Tuning a nanobody against FlgN

The starting design is a 117-residue nanobody whose three binding loops, the CDRs, rest against helices of the Geobacter flagellar protein FlgN. All structures and binding outcomes here are computed, not measured.

The target: MDFSEQSKLASEAEALLRQLLEEALSLLKNFDTSTNDEFEETLRRREVILERFHALDRLMKCQQGDMSAKEWALLEDFRRSREDLIKKILETDSLVVALARDQLSVIKGDLATLVKGKNALHAYEGASLVRSRTLSDSA

The starting nanobody: QVQLVESGGGLVQSGDSLRLSCTASGRVSRIFAIGWYRQAPGKRRELVADIAVVDVINYADSVKGRFTISRDNTKDTVYLQMNSLKPEDTAVYYCNAVMMGNGPEYWGKGTQVTVSS

In silico complex, binder last:
């Protein structure tokens, strides 16, 4: 594979990573207003993009020819850009996970409150049944 | 809720440099993007530059190469370094913050920048 072909694959791989980053940033920005269907669609698109990226990565690694020092320097610039984009995607995903965890923590708190109220009602109901049975026995 | 306080505006001559600061307080961990807009008399407010999470930066075409936005997370402060100032850069510069999770936007009170010929 010559430099022209390598450069084309590298450019396509970078475009895919930029698309992933854009989608991750959009999810973070709009997290509270995303529907379940919109979130599932986003996850599905991510899987497709990642499959395409991995295919390009394999091609770039398996089919290398002789390159000049200048050509290697240009390909190294592409590699550094890909590494930077991947780092940004992972950091953005971590922020999305942090938002989701915060929302889950609020839900757990609400459920704990509901359970306390349910237990109090069961205790009241049990005490009422015992009192009713006691009066009946004394009669 | 976030409060934004600008500083660093003033009167300078064409070709000079000026550095604006915007300090954020409140729920700063939830800021998605923070940056600068400007409004000249009789014109619409326009984006100058912003910096989003993971240091994703955008500039207006009219300021590319002359202005640089940066962030100091230890001080919750965003800076706009304005070099090679022109009279057409004269405006009130406003700090703006956009929140994560489709939260509200916040605006500072603005700082005047005047560039004389």
């Amino acid at each position: 594979m010559d430099f022209s072909e390598q450069s084309k694959l590298a450019s396509e791989a970078e475009a895919l990573l930029r698309q992933l980053l854009e989608e991750a940033l959009s999810l973070l920005k709009n997290f509270d207003t995303s529907t379940n269907d919109e979130f599932e669609e986003t996850l599905r698109r991510r899987e497709v993009i990642l499959e395409r990226f991995h295919a390009l990565d394999r091609l770039m690694k398996c089919q290398q020819g002789d390159m000049s020092a200048k050509e290697w320097a240009l390909l190294e610039d592409f590699r550094r850009s890909r590494e930077d984009l991947i780092k940004k995607i992972l950091e953005t995903d971590s922020l999305v996970v942090a938002l989701a965890r915060d929302q889950l923590s609020v839900i757990k708190g609400d459920l704990a409150t509901l359970v306390k109220g349910k237990n109090a009602l069961h205790a009241y109901e049990g005490a009422s049944l015992v009192r009713s049975r006691t009066l009946s026995d004394s009669a | 809720q976030v409060q934004l306080v600008e500083s660093g505006g003033g009167l300078v001559q064409s070709g000079d440099s000026l550095r604006l600061s915007c300090t954020a307080s409140g729920r700063v961990s939830r800021i998605f993007a923070i940056g600068w807009y400007r409004q000249a008399p009789g014109k619409r407010r326009e984006l100058v530059a912003d910096i989003a999470v993971v240091d994703v930066i955008n500039y207006a075409d009219s300021v590319k190469g002359r202005f640089t936005i940066s962030r100091d997370n230890t001080k919750d402060t965003v800076y706009l370094q304005m070099n090679s100032l022109k009279p057409e850069d004269t405006a009130v510069y406003y700090c703006n913050a956009v929140m994560m999770g489709n939260g509200p936007e916040y605006w500072g009170k603005g700082t005047q920048v005047t560039v004389s010929s």

Numbering is sequential along each chain, not by an antibody scheme. The nanobody's Phe32, Val53, Val56 and Met100 cover a hydrophobic patch of target Leu25, Leu28 and Leu95. Its Val54 lies against target Lys88 and Glu91, and its Arg30 forms a salt bridge with target Asp102. In CDR3, Gly101 and Asn102 hydrogen-bond to FlgN, backbone to backbone. Each mutant swaps residues in the best nanobody so far, the incumbent.

1. With alanine in place of Asp55 and glutamine in place of Asn102, is predicted binding better or worse? Neither, it's about the same, so the incumbent stays. Position 55 in CDR2 only grazes target Lys88 either way. Gln102 keeps the old contacts with target Lys29 and Thr33 and adds a hydrogen bond to target Asn30, without evident net benefit.

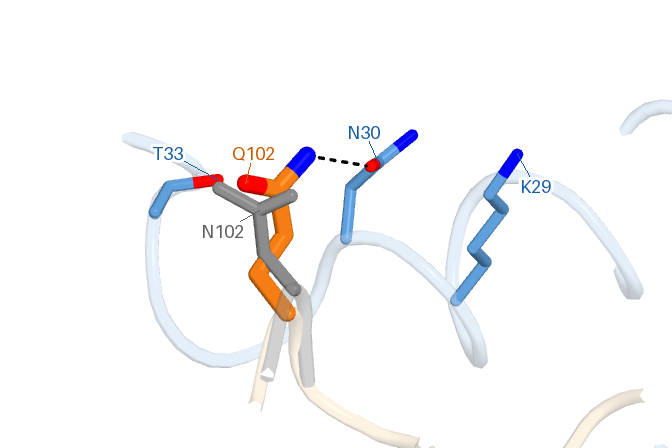
Glutamine (new side chain, orange) in place of Asn102 (old, gray), with target Lys29, Asn30 and Thr33 (blue). Throughout, dashed lines are the polar contacts of just the one model drawn; the text counts only contacts that most of the models share.

2. Do threonine in place of Val98 and lysine in place of Asn102 make a stronger predicted binder? No, it does about as well, and neither CDR3 swap is kept. Thr98 gives up valine's packing against target Lys29. Lys102 trades contacts with target Lys29 and Thr33 for a backbone hydrogen bond to target Asp32, and the nanobody's Gly101 loses its bond to target Leu28. The loop seems to tolerate some rearrangement.

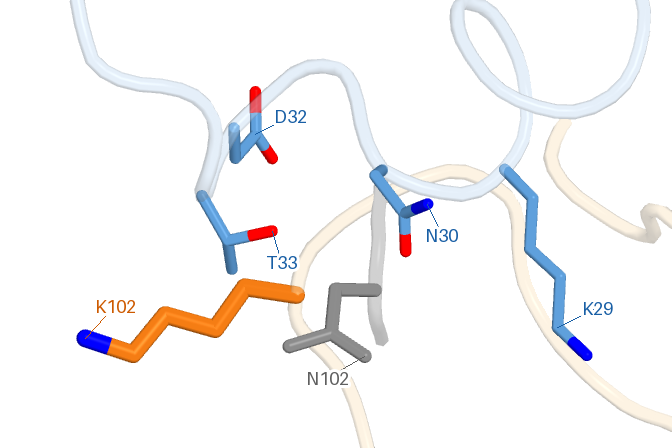
Lysine in place of Asn102, with target Lys29, Asn30, Asp32 and Thr33.

3. Would threonine in place of Val54 and phenylalanine in place of Asn102 make modelled binding worse or better? Far worse. The mutant finds no reliable pose, leaving no new contacts to read. Threonine's hydroxyl may be unwelcome where valine meets target Lys88 and Glu91, but the bulky ring in CDR3 could also be responsible.

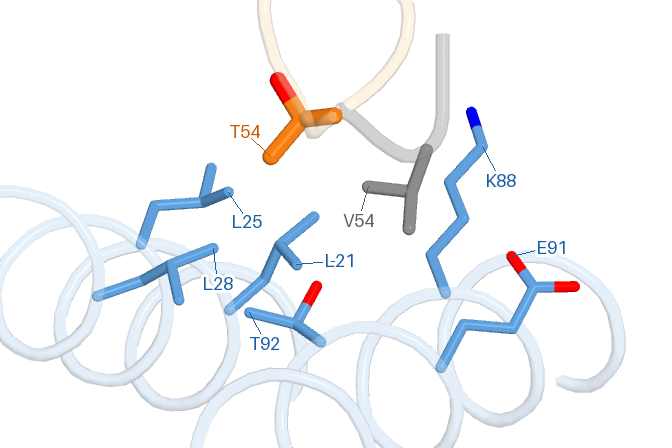
Threonine in place of Val54, with target residues including Lys88, Glu91 and Thr92.

4. Does a mutant with asparagine in place of Phe32 and threonine in place of Ala52 fare better or worse than the incumbent? Worse; predicted binding drops sharply, and its placement becomes uncertain. Ala52 in CDR2 has no steady contact, whereas Phe32 in CDR1 lies across target Leu25, Leu28 and Lys29. Replacing that ring with a small polar amide is the likelier cause.

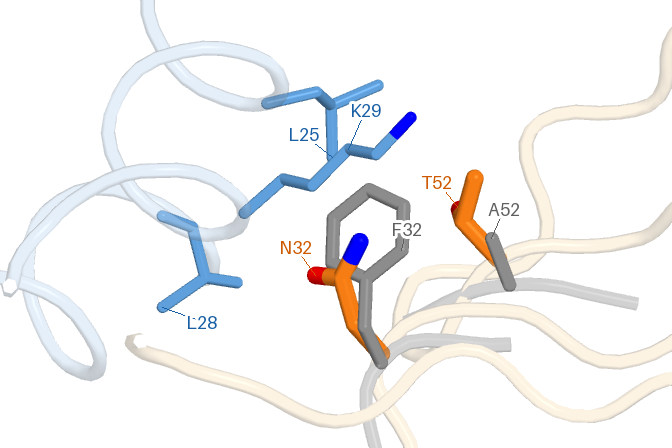
Asparagine in place of Phe32 and threonine in place of Ala52, with target Leu25, Leu28 and Lys29.

5. Is binding expected to strengthen with glutamate in place of Phe32, threonine in place of Val54 and arginine in place of Asp55? No, it is predicted to be far weaker, with no dependable pose. A charge facing target Leu25 and Leu28 is plausibly costly, though the CDR2 swaps also change polarity and charge beside target Lys88.

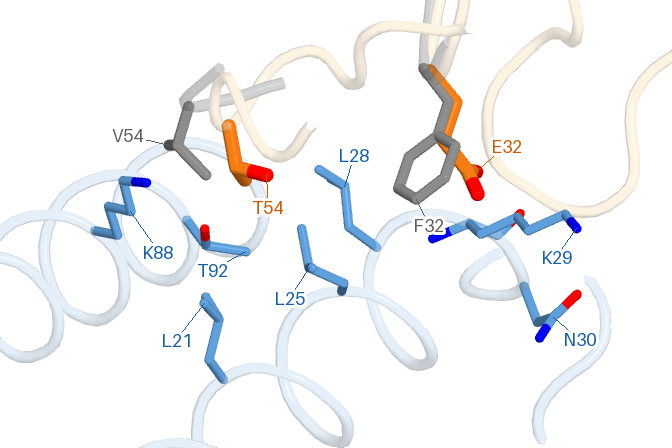
Threonine in place of Val54 and glutamate in place of Phe32, laid onto the incumbent's pose, with target residues including Leu25, Leu28 and Lys88.

6. Would leucine in place of each of Phe32, Ala33 and Met100 hurt or help? It hurts predicted binding badly, and no convincing pose emerges. Phe32 and Met100 both rest on the target's leucines, while Ala33 has no steady contact. All the new side chains are hydrophobic, which suggests that shape matters too, though no single swap can be blamed.

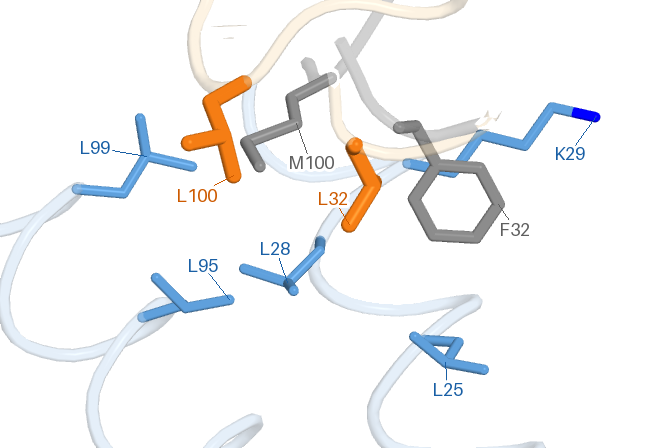
Leucine in place of Phe32 and Met100, with target Leu25, Leu28, Lys29, Leu95 and Leu99.

7. With threonine in place of Asn102, does modelled binding rise or fall? Neither, it's about the same, and the starting design remains the incumbent. Thr102 loses the backbone bond to target Lys29 but touches target Asp32 as well as Thr33. Asparagine appears dispensable here.

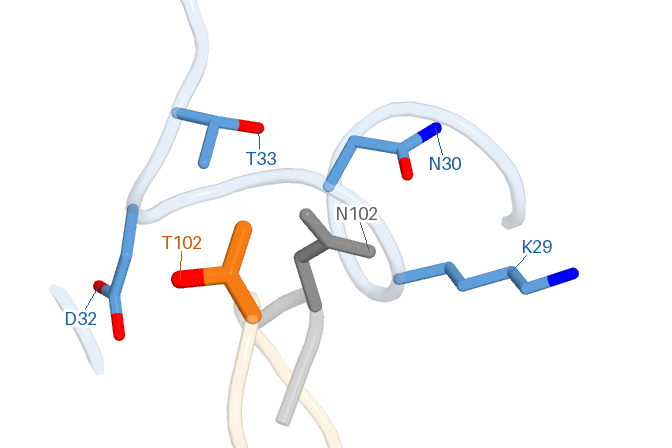
Threonine in place of Asn102, with target Lys29, Asn30, Asp32 and Thr33.

8. Is the mutant with threonine in place of Val28 and serine in place of Ala33 a stronger predicted binder? Yes, and it becomes the incumbent. Neither CDR1 position steadily touches FlgN before or after, so contacts don't explain the gain. An effect on loop shape is possible.

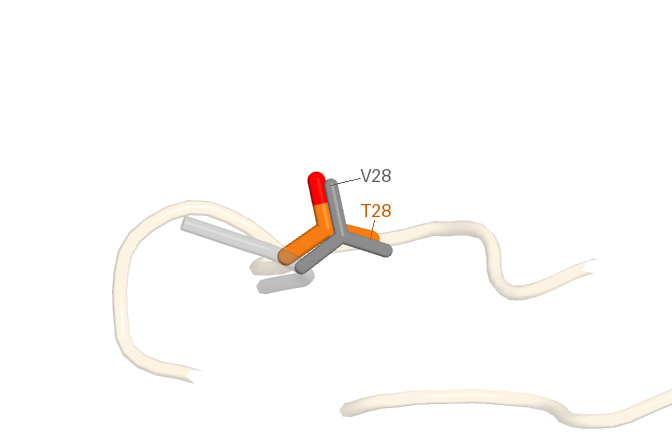
Threonine in place of Val28, with no target residue near enough to draw.

9. Would serine in place of Arg30, tryptophan in place of Phe32 and serine in place of Val56 make predicted binding worse or better? Far worse, with the pose unresolved. Serine cannot reproduce arginine's salt bridge to target Asp102, and it offers target Leu25 less hydrophobic surface than valine. Tryptophan may also overfill phenylalanine's site. Any of these could contribute.

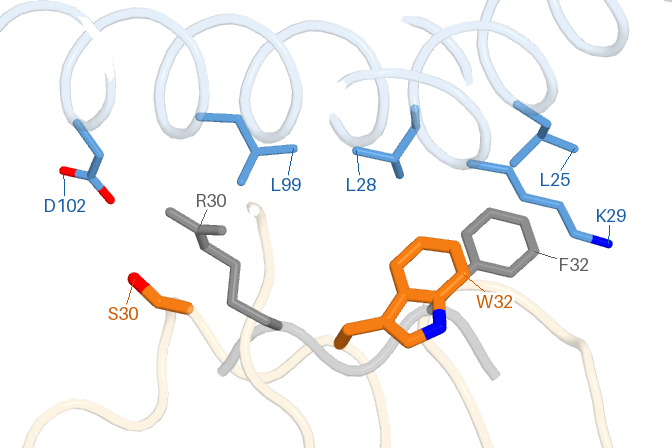
Tryptophan in place of Phe32 and serine in place of Arg30, with target Leu25, Leu28, Lys29, Leu99 and Asp102.

10. With valine in place of Thr28, threonine in place of Ala52 and serine in place of Gly103, does the nanobody fare better or worse? Better; predicted binding improves, and all three swaps carry forward. Positions 28 and 52 still lack steady contacts, while Ser103 now brushes target Lys29 and Asn30. Elsewhere, the nanobody's Val98 gains packing against target Lys29, while its Val54 and Asn102 lose packing against target Lys88 and Thr33, respectively. Credit can't be assigned, but Thr28 is evidently not essential, and the tolerance of Thr52 points further to Phe32 in mutant 4.

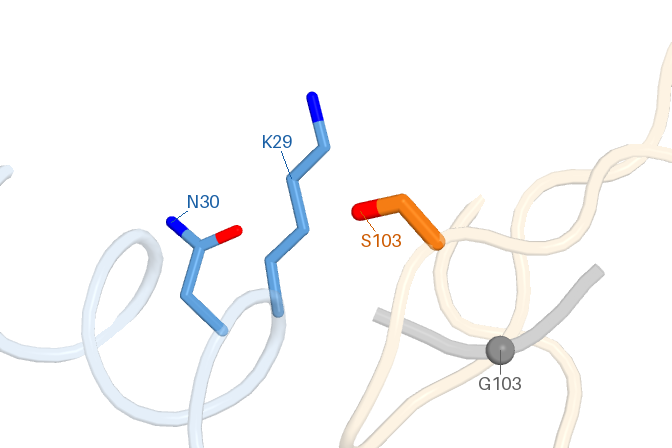
Serine in place of Gly103, with target Lys29 and Asn30.

11. Does leucine in place of Val54 strengthen modelled binding? No, it weakens it greatly, leaving no trustworthy pose. In the incumbent, valine sits against target Glu91. Leucine is also hydrophobic but is longer and branches farther out, so this lone swap suggests a tight fit.

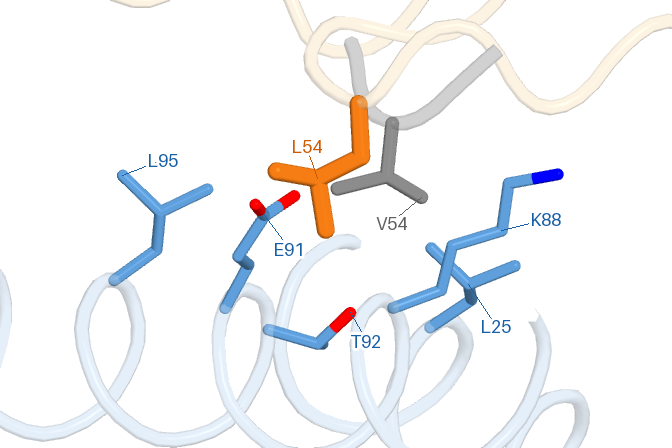
Leucine in place of Val54, with target Leu25, Lys88, Glu91, Thr92 and Leu95.

12. Would asparagine in place of Gly101 make computed binding worse or better? Worse. The backbone bonds to target Leu28 and Lys29 survive, but the bond to target Asp32's backbone now comes from the side chain. Asn101 also presses against target Asp32 and Leu99, and the nanobody's Asn102 regains target Thr33. Despite the added contacts, a side chain may crowd a spot where glycine lets the loop lie close.

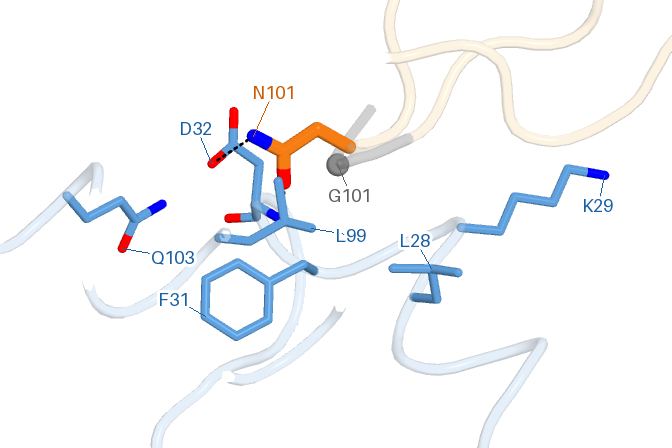
Asparagine in place of Gly101, with target residues including Leu28, Lys29, Asp32 and Leu99.

13. With tyrosine in place of Arg30, leucine in place of Val54 and glutamate in place of Asp55, is expected binding better or worse? Far worse, and the mutant cannot be placed with confidence. In the incumbent, these positions meet target Leu99, Glu91 and Lys88, respectively. Leu54 is very damaging alone, so this says little about the other swaps.

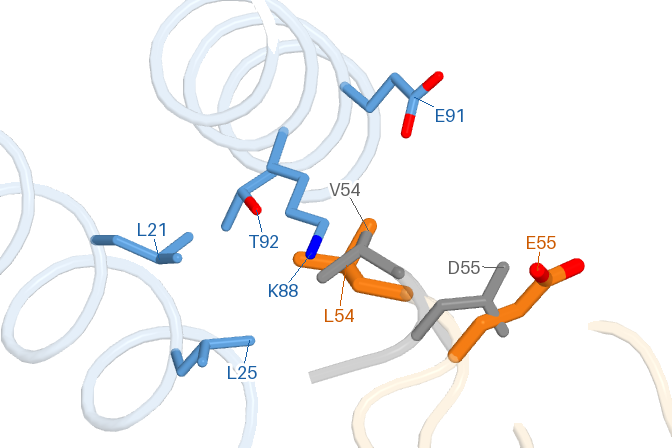
Leucine in place of Val54 and glutamate in place of Asp55, with target residues including Lys88 and Glu91.

14. Is the mutant with arginine in place of Pro104 predicted to bind more strongly? Yes, and it takes over as the incumbent. Neither residue steadily touches FlgN, but neighbouring Ser103 now packs against target Lys29, bonds to it backbone to backbone, and hydrogen-bonds to target Asn30. Removing proline's rigid ring may let CDR3 settle closer.

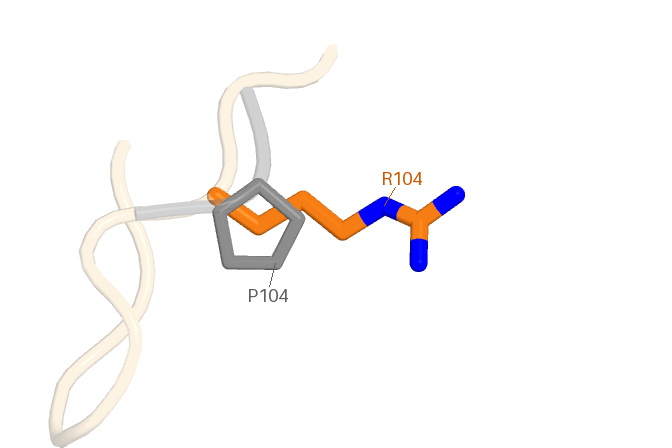
Arginine in place of Pro104, with no target residue near enough to draw.

15. Would serine in place of Asp55 and glutamate in place of Gly101 hurt or help? They hurt predicted binding greatly. Ser55 keeps the backbone hydrogen bond to target Lys88, and Glu101 keeps those to target Leu28, Lys29, Phe31 and Asp32. However, the glutamate lodges against target Leu99 and the like-charged Asp32, and the nanobody's Met100 loses its contact with that leucine. Repulsion and crowding are likely causes, though Ser55 isn't tested alone.

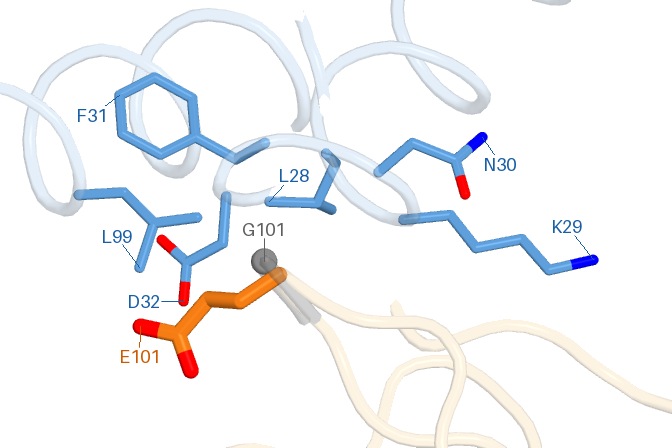
Glutamate in place of Gly101, with target residues including Lys29, Asp32 and Leu99.

The best design is mutant 14, predicted to bind far better than the start. It carries serine in place of Ala33, threonine in place of Ala52, serine in place of Gly103 and arginine in place of Pro104.

Its sequence: QVQLVESGGGLVQSGDSLRLSCTASGRVSRIFSIGWYRQAPGKRRELVADITVVDVINYADSVKGRFTISRDNTKDTVYLQMNSLKPEDTAVYYCNAVMMGNSREYWGKGTQVTVSS

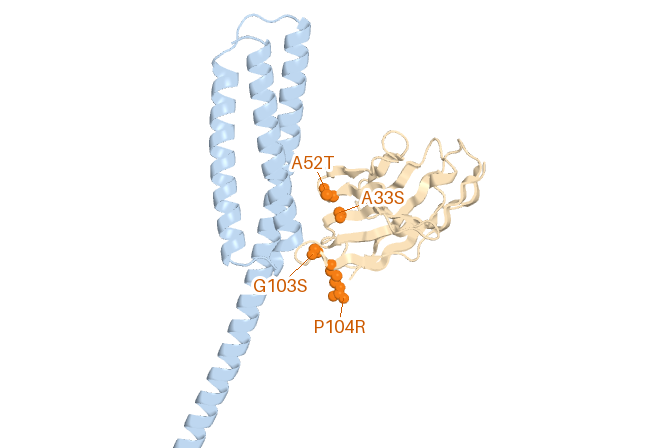
The final complex, with FlgN pale blue, the nanobody pale orange and side chains that differ from the start as orange spheres.

The predictions favor a well-fitted hydrophobic cover for FlgN's Leu25, Leu28, Leu95 and Leu99, supplied by the nanobody's Phe32, Val53, Val56 and Met100, with compact Val54 against target Lys88 and Glu91. Alongside, the nanobody's Arg30 and framework Lys75 pair with target Asp102 and Glu91, though no mutant isolates either bridge. In CDR3, they favor backbone hydrogen bonding along target Leu28 to Asp32, with glycine at nanobody position 101, serine at 103 and arginine over proline at 104. Position 102 accepts several polar side chains.

They argue against lengthening Val54 or adding a side chain at 101, especially an acidic one. Replacing Phe32 also looks risky, since every mutant lacking it fares far worse, although always with other swaps present. The predicted gains come from preserving the central contacts and adjusting nearby loop positions that start with no steady hold on FlgN.